# Antibody Fv design against a Rotaria TLDc domain-containing protein

Target, the TLDc domain-containing protein from Rotaria (possibly a single domain of it): MLINRSFRTSKKWSLIYKATEHDFSSDDFHRLCDNHGAILTLIETRRRLHRRKHDSIFGGYTTVPWSSQHRFHHDPQAFLFQLSQDDIIRFHLRSNDQIAVSHYPETGPVFGLNDIYICDRSNQCKLSHSKFPYSYEDLEENGKGRKTFSKSNHFFVHEIEVYTAIA

Starting Fv, with each chain numbered sequentially: VH: QVQLQESGPGLVKPSETLSLTCTVSGGSIDVDIWSWVRQPPGKGLEWIGYIIYGVGPVYNPSLKSRLTISVDMSKSQFSLTLSSATAADTAVYYCARFNLFRPDVDEDYWGQGTLVTVSS VL: DIVMTQSPLSLPVTPGEPASISCRSSQSLLYIDGVNYLAWYLQKPGQSPQLLIYLVSNRASGVPDRFSGSGSGTDFTLKISRVEAEDVGVYYCMQYGQGPFTFGQGTRLEIK

In silico complex, binder last:
């Protein structure tokens, strides 16, 4: 699996949420994703207009389970990533003192203090955005500032997939 | 280098709306958590609420029914309104950006505070 | 709401001597991420509050090393190893792990 090679792990991943199947609402995201262990979140923002299925996929990893509380969390193991061609670019926290994830009952997944922010009903509402690099950094300058994950400041989401690790 | 300044009427009549604005200079308001805190005369600090641009506000539940916090990006300002003011709302009001979430990069920034008196 | 209770509420101190302020939360501030979200603020006379300590024990920039914080779960302590005249003011603990964020009632430190 590309995920396993890229993260140097033999973990199996179980899909627990897919927004096109389970609805893009934040209520459905939290119902299916809250209180699970290590979480891998994949987000696709390109329209389904071509044969290149992976060139707009990005996301994050956290060991902190999602929740429906207004909370901020540290996680030294968290990182963001972008899939480009057959390669994965990782972005690590600026320091362990940074907020790795933000939890809001009214939204989808949020990494950092809002390096990646996915709004409620993100396929219908153009409020999803990225403030990267903020909590996470781009030391090798592989990204394009706030346009690293999307061409525009605010974007529609085509797909969200959330995976939990199986021991 | 970031500076915050509260502005608004120092006197508000009972039942009217208390309204304050915090102007931010030397930094970007579209990141971070922007807070309102108040301190009644001779008493302790009370968190009113905060706002993150693009997310929306989080309010103290005891004030939520009367409270609005908003951001105006074009003026680099965030604002507080508290409807149906009473004498209990008399306090020094601070706006602040807390550095608790990026303490290795940022500093805590507070306005100087402004006294708002609710009196006929 | 998480209630923060400080002790003592008034603390007269002779200059050069240590001071200690206790803060207790109504529920544990330790979350599943292994972090206690507890800060200490000082409000000097006529000034806005200023951050002293974050995450229980980390000094904010420019804070002298005579200030130290400790604790976990529900019980936290701020210590000043040698009180100086500039340390006069009201000290507040604050939890910031769960909204709404809440302050303790304050401890007034005075030189006697």
């Amino acid at each position: 699996m590309l995920i396993n090679r890229s993260f140097r792990t033999s973990k199996k991943w179980s899909l627990i949420y897919k927004a096109t199947e389970h609805d893009f609402s934040s209520d459905d995201f939290h119902r299916l994703c809250d209180n699970h262990g290590a979480i891998l979140t994949l987000i696709e923002t390109r329209r389904r207009l071509h044969r290149r299925k992976h060139d707009s996929i990005f996301g994050g990893y956290t060991t902190v389970p999602w929740s429906s509380q207004h909370r901020f969390h540290h996680d030294p193991q968290a990182f963001l990533f972008q899939l480009s061609q057959d390669d994965i670019i990782r972005f690590h926290l600026r320091s362990n003192d940074q907020i790795a994830v933000s939890h809001y009952p009214e939204t989808g997944p949020v990494f950092g203090l809002n390096d990646i922010y996915i709004c409620d009903r993100s396929n219908q509402c153009k409020l999803s955005h990225s403030k990267f690099p903020y909590s996470y950094e781009d030391l090798e300058e592989n990204g394009k500032g706030r346009k690293t994950f999307s061409k525009s400041n605010h974007f529609f989401v085509h797909e969200i997939e959330v995976y939990t690790a199986i021991a | 280098q970031v500076q915050l300044q509260e502005s608004g009427p120092g006197l508000v009549k009972p039942s009217e709306t208390l309204s304050l604005t915090c102007t931010v200079s030397g930094g970007s308001i579209d990141v971070d958590i922007w807070s309102w805190v108040r301190q009644p005369p001779g008493k302790g600090l009370e968190w009113i609420g905060y706002i993150i641009y693009g997310v929306g506000p989080v309010y103290n539940p005891s004030l939520k029914s009367r409270l609005t916090i908003s951001v105006d990006m074009s003026k680099s300002q965030f604002s507080l309104t508290l409807s149906s003011a009473t004498a209990a709302d008399t306090a020094v009001y601070y706006c602040a950006r807390f550095n608790l979430f990026r303490p290795d990069v940022d500093e805590d920034y507070w306005g100087q505070g402004t006294l708002v008196t609710v009196s006929s | 709401d998480i209630v923060m209770t400080q002790s003592p509420l008034s603390l007269p101190v002779t200059p050069g001597e240590p001071a200690s302020i206790s803060c207790r939360s109504s529920q544990s501030l330790l979350y599943i991420d292994g972090v206690n979200y507890l800060a200490w603020y000082l409000q000097k006379p006529g000034q806005s509050p200023q951050l002293l300590i974050y995450l229980v024990s980390n000094r904010a920039s420019g804070v002298p090393d005579r200030f130290s914080g400790s604790g976990s779960g529900t019980d936290f302590t701020l210590k000043i190893s040698r009180v100086e005249a500039e340390d006069v003011g009201v000290y507040y603990c604050m939890q910031y792990g769960q909204g709404p964020f809440t302050f303790g009632q304050g401890t007034r430190l005075e030189i006697k």

All structures and binding outcomes here were predicted from modeled interfaces, not measured.

## Mutant 1: heavy-chain Asp32Gly

Heavy-chain Asp32, in CDR-H1, lay against target Tyr134 and hydrogen-bonded to it. The calculation favored Asp32Gly, and this mutant became the parent sequence. Gly32 only grazed Tyr134, so the contacts did not explain the gain. Glycine may have relaxed the loop or avoided the cost of partly burying a charge.

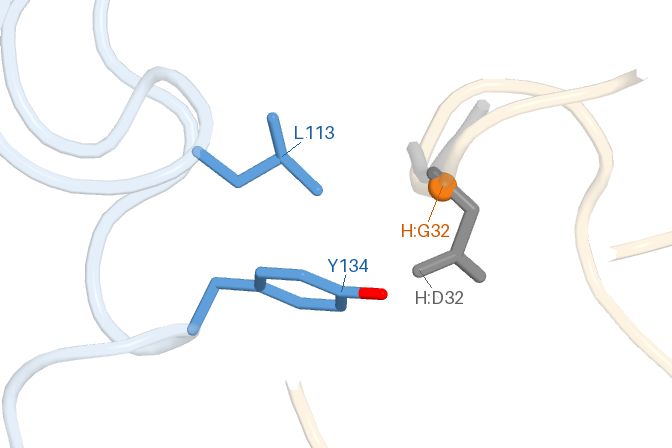
Heavy-chain Asp32Gly near target Leu113 and Tyr134, with the old side chain in gray, the new residue in orange and target residues in blue. Here and below, any dashes link polar atoms that lie close in one sampled model; the text goes by what most predictions agree on, which may be fewer bonds.

## Mutant 2: heavy-chain Gly54Asp; light-chain Tyr37Val

Heavy-chain Gly54 (CDR-H2) brushed target Tyr117 and His129, while light-chain Tyr37 (CDR-L1) rested on target His74 and hydrogen-bonded to its backbone. The pair of changes was strongly disfavored and was dropped. Asp54 contacted target His129, formed a salt bridge with Lys131 and hydrogen-bonded to His154, but Val37 made no lasting contact. Losing the tyrosine probably outweighed the new interactions.

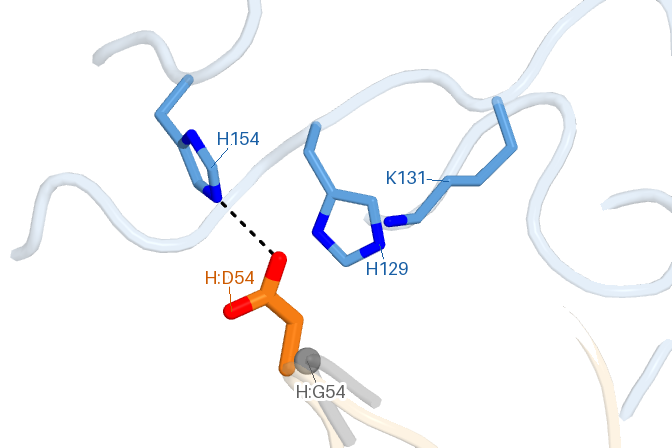
Heavy-chain Gly54Asp with target His129, Lys131 and His154.

## Mutant 3: heavy-chain Tyr50His; light-chain Asp33Phe and Tyr37Pro

Heavy-chain Tyr50 (CDR-H2) leaned on target Phe72. In CDR-L1, light-chain Asp33 hydrogen-bonded to target His73, and light-chain Tyr37 to the His74 backbone. The calculation strongly disfavored this set, leaving the parent sequence in place.

His50 and Pro37 kept no stable hold on the target, and Phe33 lay against target Asp75 and Pro76. Nearby light-chain contacts with target Pro65 and His74 also disappeared. A looser grip on the Phe72–His74 stretch was the likely cause, although no single change could be blamed.

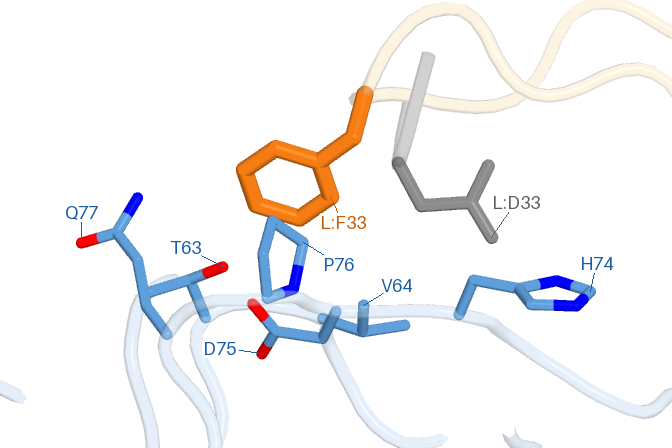
Light-chain Asp33Phe near target His74, Asp75 and Pro76, with the old binder overlaid on the new pose.

## Mutant 4: heavy-chain Val55Phe and Val105Tyr

Heavy-chain Val55 (CDR-H2) sat against target Tyr104 and Tyr117, and heavy-chain Val105 (CDR-H3) scarcely reached target Arg94 and Gln98. Making both aromatic was heavily disfavored, and neither change was kept. Phe55 retained both tyrosine contacts and added target Thr107, while Tyr105 met Arg94. These extra contacts did not account for the result, though the larger rings may have strained the fit.

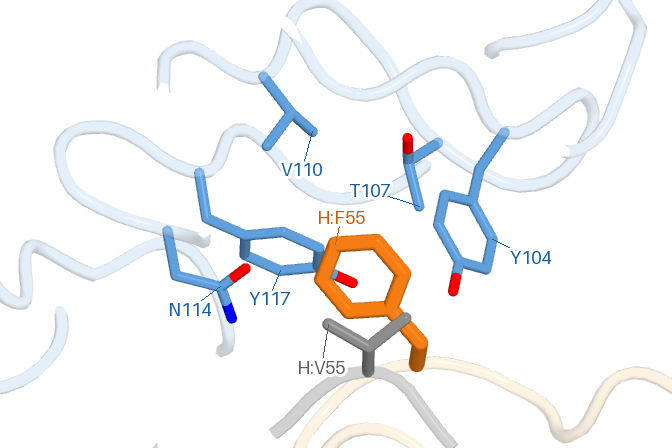
Heavy-chain Val55Phe among target Tyr104, Thr107 and Tyr117.

## Mutant 5: heavy-chain Asp104Glu; light-chain Tyr37Arg

Heavy-chain Asp104 (CDR-H3) hydrogen-bonded to target Ser95 and Gln98, near the like charge of Asp97. Light-chain Tyr37 held target His74. The mutant was disfavored and set aside. Glu104 preserved the hydrogen bonds, whereas Arg37 left His74 for target His73 and the Phe72 backbone. The tyrosine's replacement seemed the likelier cost, since a flexible, charged side chain is an imperfect substitute for a ring lying against histidine.

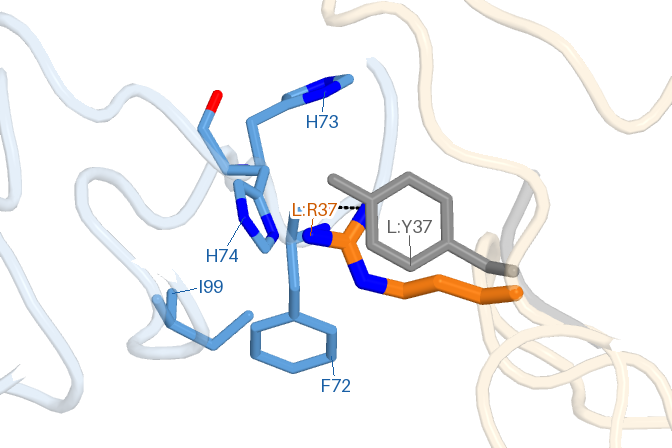
Light-chain Tyr37Arg beside target Phe72, His73 and His74.

## Mutant 6: heavy-chain Val31Ile and Gly54Glu

Heavy-chain Val31 (CDR-H1) contacted target Lys131 and Tyr134, and heavy-chain Gly54 skimmed target Tyr117 and His129. Favored by the calculation, both changes entered the parent sequence. Ile31 kept valine's partners. Glu54 lay against target His129 and His154, hydrogen-bonded to the latter and formed a salt bridge with Lys131. An acid plausibly suited this lysine and histidine patch, which also pointed to light-chain Tyr37Val as the liability in mutant 2.

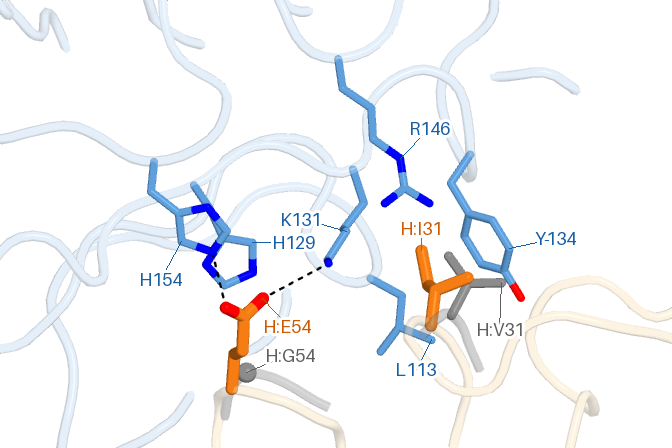
Heavy-chain Val31Ile and Gly54Glu with target His129, Lys131, Tyr134 and His154.

## Mutant 7: heavy-chain Pro103Leu and Val105Ser; light-chain Phe101Tyr

In CDR-H3, heavy-chain Pro103 rested on target Asp97, and heavy-chain Val105 lay at the fringe of target Arg94 and Gln98. Light-chain Phe101 (CDR-L3) contacted target Phe72. The calculation favored the combination, which was carried forward.

Leu103 stayed on Asp97, Ser105 had no regular partner, and Tyr101 only brushed Phe72. Hydrogen bonds to target His70, Ser95 and Asp97 were lost elsewhere, so the contacts offered no explanation for the improvement.

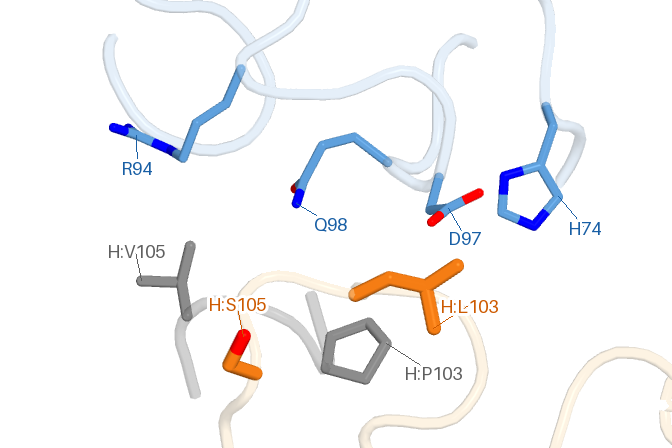
Heavy-chain Pro103Leu and Val105Ser near target Arg94, Asp97 and Gln98.

## Mutant 8: heavy-chain Ile33Glu

Heavy-chain Ile33 (CDR-H1) nestled against target Phe72 and Leu113. Glutamate here was strongly disfavored, and the parent sequence stood. The model could not place Glu33 reliably, so its contacts were unknown. A carboxylate beside these hydrophobic residues would probably have shed water without finding a polar partner.

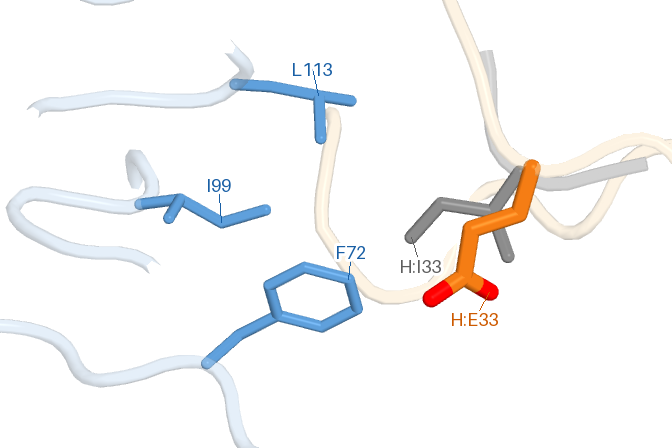
Heavy-chain Ile33Glu with target Phe72, Ile99 and Leu113.

## Mutant 9: heavy-chain Asp30Glu, Glu54Leu and Leu103Val

Heavy-chain Asp30 (CDR-H1) formed a salt bridge with target Arg146, and its backbone hydrogen-bonded to Lys131. Heavy-chain Glu54 engaged target Lys131 and His154, and heavy-chain Leu103 touched target Asp97. These changes were disfavored and not adopted.

Glu30 kept the Arg146 bridge but lost the backbone bond, Leu54 touched only target His129, and Val103 moved to target Ile99 and Tyr134. The loss of polar interactions around Lys131 was a plausible cause.

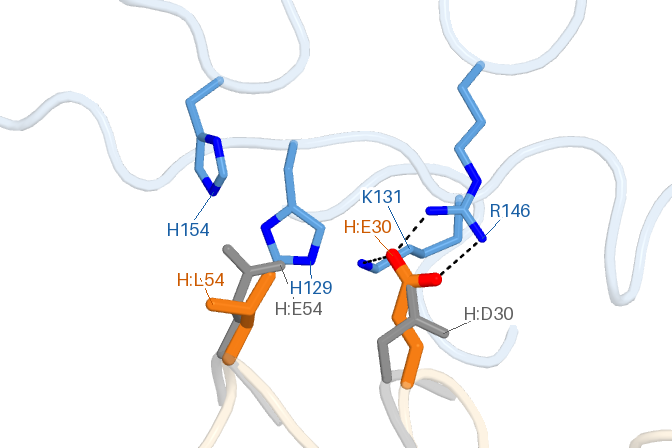
Heavy-chain Glu54Leu and Asp30Glu with target His129, Lys131, Arg146 and His154.

## Mutant 10: heavy-chain Tyr53Asn and Leu103Ala; light-chain Tyr54Gln

Heavy-chain Tyr53 (CDR-H2) made glancing contact with target Asn114 and Lys131, and heavy-chain Leu103 lay on target Asp97. Light-chain Tyr54, in the framework, had no persistent contact. This mutant was favored and replaced the parent sequence.

The Asn53 backbone hydrogen-bonded to Lys131, Ala103 made a backbone-to-backbone bond with Asp97, and Gln54 remained unengaged. Hydrogen bonds also appeared from the heavy-chain Phe101 backbone to target His74 and from light-chain Gln98 to target Arg71. Smaller side chains may have let the loops settle closer.

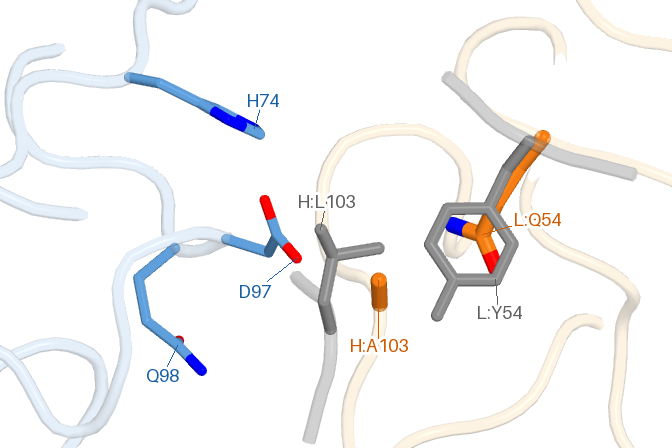
Heavy-chain Leu103Ala and light-chain Tyr54Gln near target His74, Asp97 and Gln98.

## Mutant 11: heavy-chain Asp104Asn

Heavy-chain Asp104 hydrogen-bonded to target Gln98. The calculation was essentially indifferent to Asp104Asn, so aspartate stayed. Asn104 had no consistent contact, and light-chain Gln98 lost its bond to target Arg71, but heavy-chain Arg102 no longer sat near the like charge of target Arg94. These effects may have been small or may have canceled out.

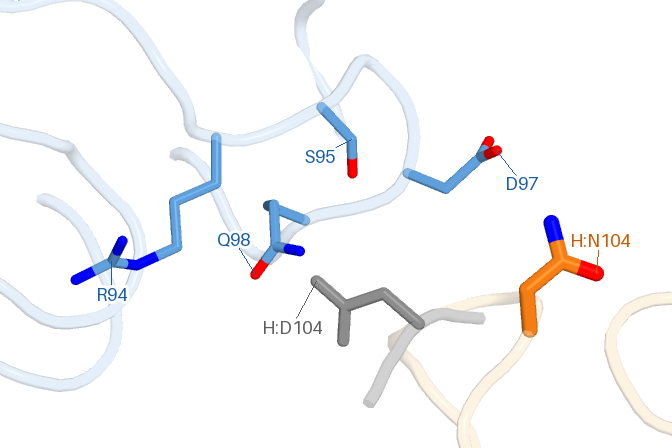
Heavy-chain Asp104Asn beside target Arg94, Ser95, Asp97 and Gln98.

## Mutant 12: heavy-chain Ile31Leu and Glu54Pro

Heavy-chain Ile31 fitted against target Leu113, Lys131 and Tyr134, while heavy-chain Glu54 engaged target His129, Lys131 and His154. The pair was disfavored by a wide margin and discarded. Leu31 lost Leu113, and Pro54 retained only His129. Removing the salt bridge and hydrogen bond probably hurt, and proline may also have distorted CDR-H2.

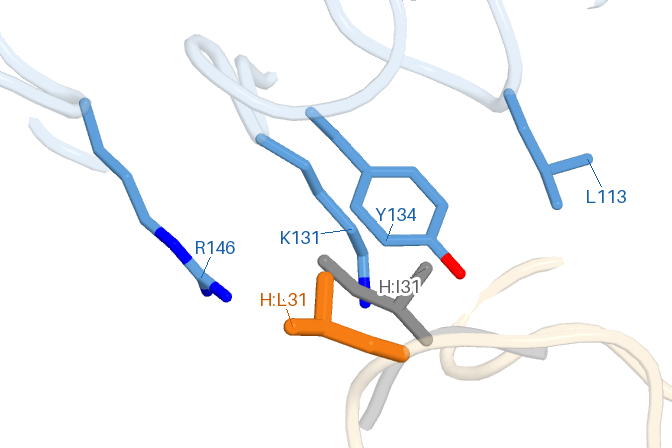
Heavy-chain Ile31Leu with target Leu113, Lys131 and Tyr134.

## Mutant 13: heavy-chain Ile31Asp and Asn53Pro

Heavy-chain Ile31 lay against target Leu113, Lys131 and Tyr134, and the backbone of heavy-chain Asn53 bonded to Lys131. The calculation strongly disfavored this mutant, so the parent sequence was retained.

Asp31 kept Tyr134 and gained a salt bridge with target Arg146, but lost Leu113 and Lys131. Pro53 disengaged, and CDR-H3 lost hydrogen bonds to target His74, Asp97 and Gln98. The new charge pair apparently could not offset this wider loosening.

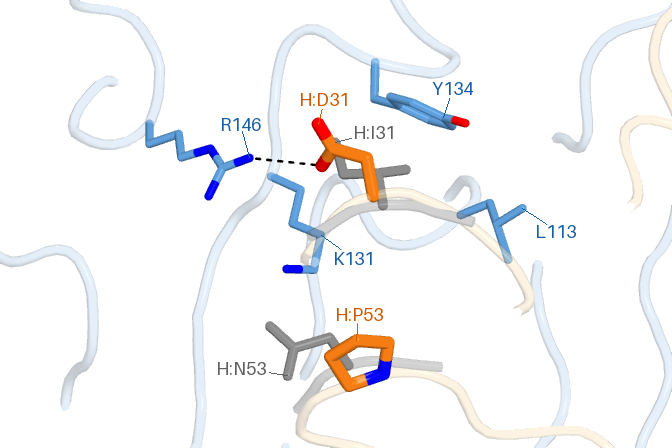
Heavy-chain Ile31Asp and Asn53Pro with target Leu113, Lys131, Tyr134 and Arg146.

## Mutant 14: light-chain Tyr31Glu and Gly97Asn

Light-chain Tyr31 (CDR-L1) leaned on target Arg71, which light-chain Gly97 (CDR-L3) just reached. Neither favored nor disfavored overall, the changes were left out. Glu31 formed a salt bridge with Arg71 and touched target His73, while Asn97 remained peripheral. The salt bridge may have been worth about as much as the ring contact it replaced.

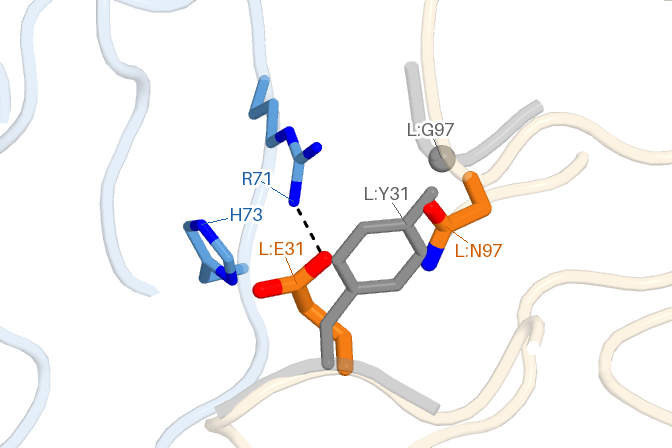
Light-chain Tyr31Glu and Gly97Asn beside target Arg71 and His73.

## Final design

Mutant 10 was the best overall, strongly favored over the starting Fv and with a confidently predicted interface. It carried heavy-chain Val31Ile, Asp32Gly, Tyr53Asn, Gly54Glu, Pro103Ala and Val105Ser, plus light-chain Tyr54Gln and Phe101Tyr. Of these, only Asp32Gly was tested alone.

Final sequence: VH: QVQLQESGPGLVKPSETLSLTCTVSGGSIDIGIWSWVRQPPGKGLEWIGYIINEVGPVYNPSLKSRLTISVDMSKSQFSLTLSSATAADTAVYYCARFNLFRADSDEDYWGQGTLVTVSS VL: DIVMTQSPLSLPVTPGEPASISCRSSQSLLYIDGVNYLAWYLQKPGQSPQLLIQLVSNRASGVPDRFSGSGSGTDFTLKISRVEAEDVGVYYCMQYGQGPYTFGQGTRLEIK

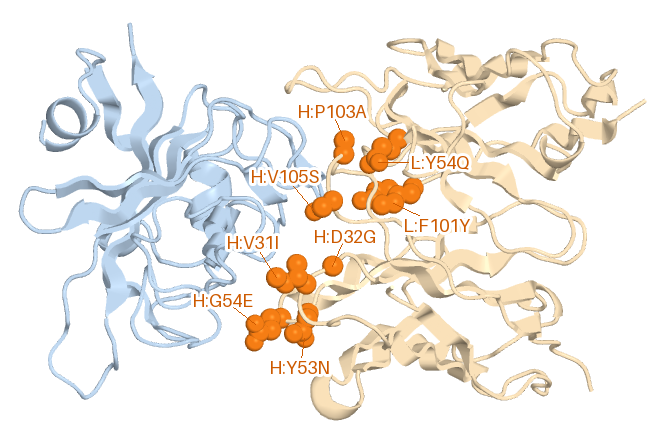
The final complex, with the target in pale blue, the binder in pale orange and side chains that differ from the start as orange spheres.

## What the target wanted from a binder

The predictions favored hydrophobic cover for target Phe72, supplied by heavy-chain Ile33, Tyr50, Ile52 and Phe101, with light-chain Asp33 and Tyr37 hydrogen-bonding along target Phe72–His74. Around target Lys131, they favored acids at heavy-chain 30 and 54, which also reached target Arg146 and His154 respectively, and isoleucine at heavy-chain 31. Compact residues suited heavy-chain 32, 53 and 103, the last two bonding through their backbones.

The calculation disfavored an acid at heavy-chain 33. It also disfavored every combination that replaced light-chain Tyr37, removed heavy-chain Glu54, put proline at heavy-chain 53 or 54, or placed aromatic rings at heavy-chain 55 and 105. New salt bridges did not rescue predicted binding when established packing and backbone hydrogen bonds were lost.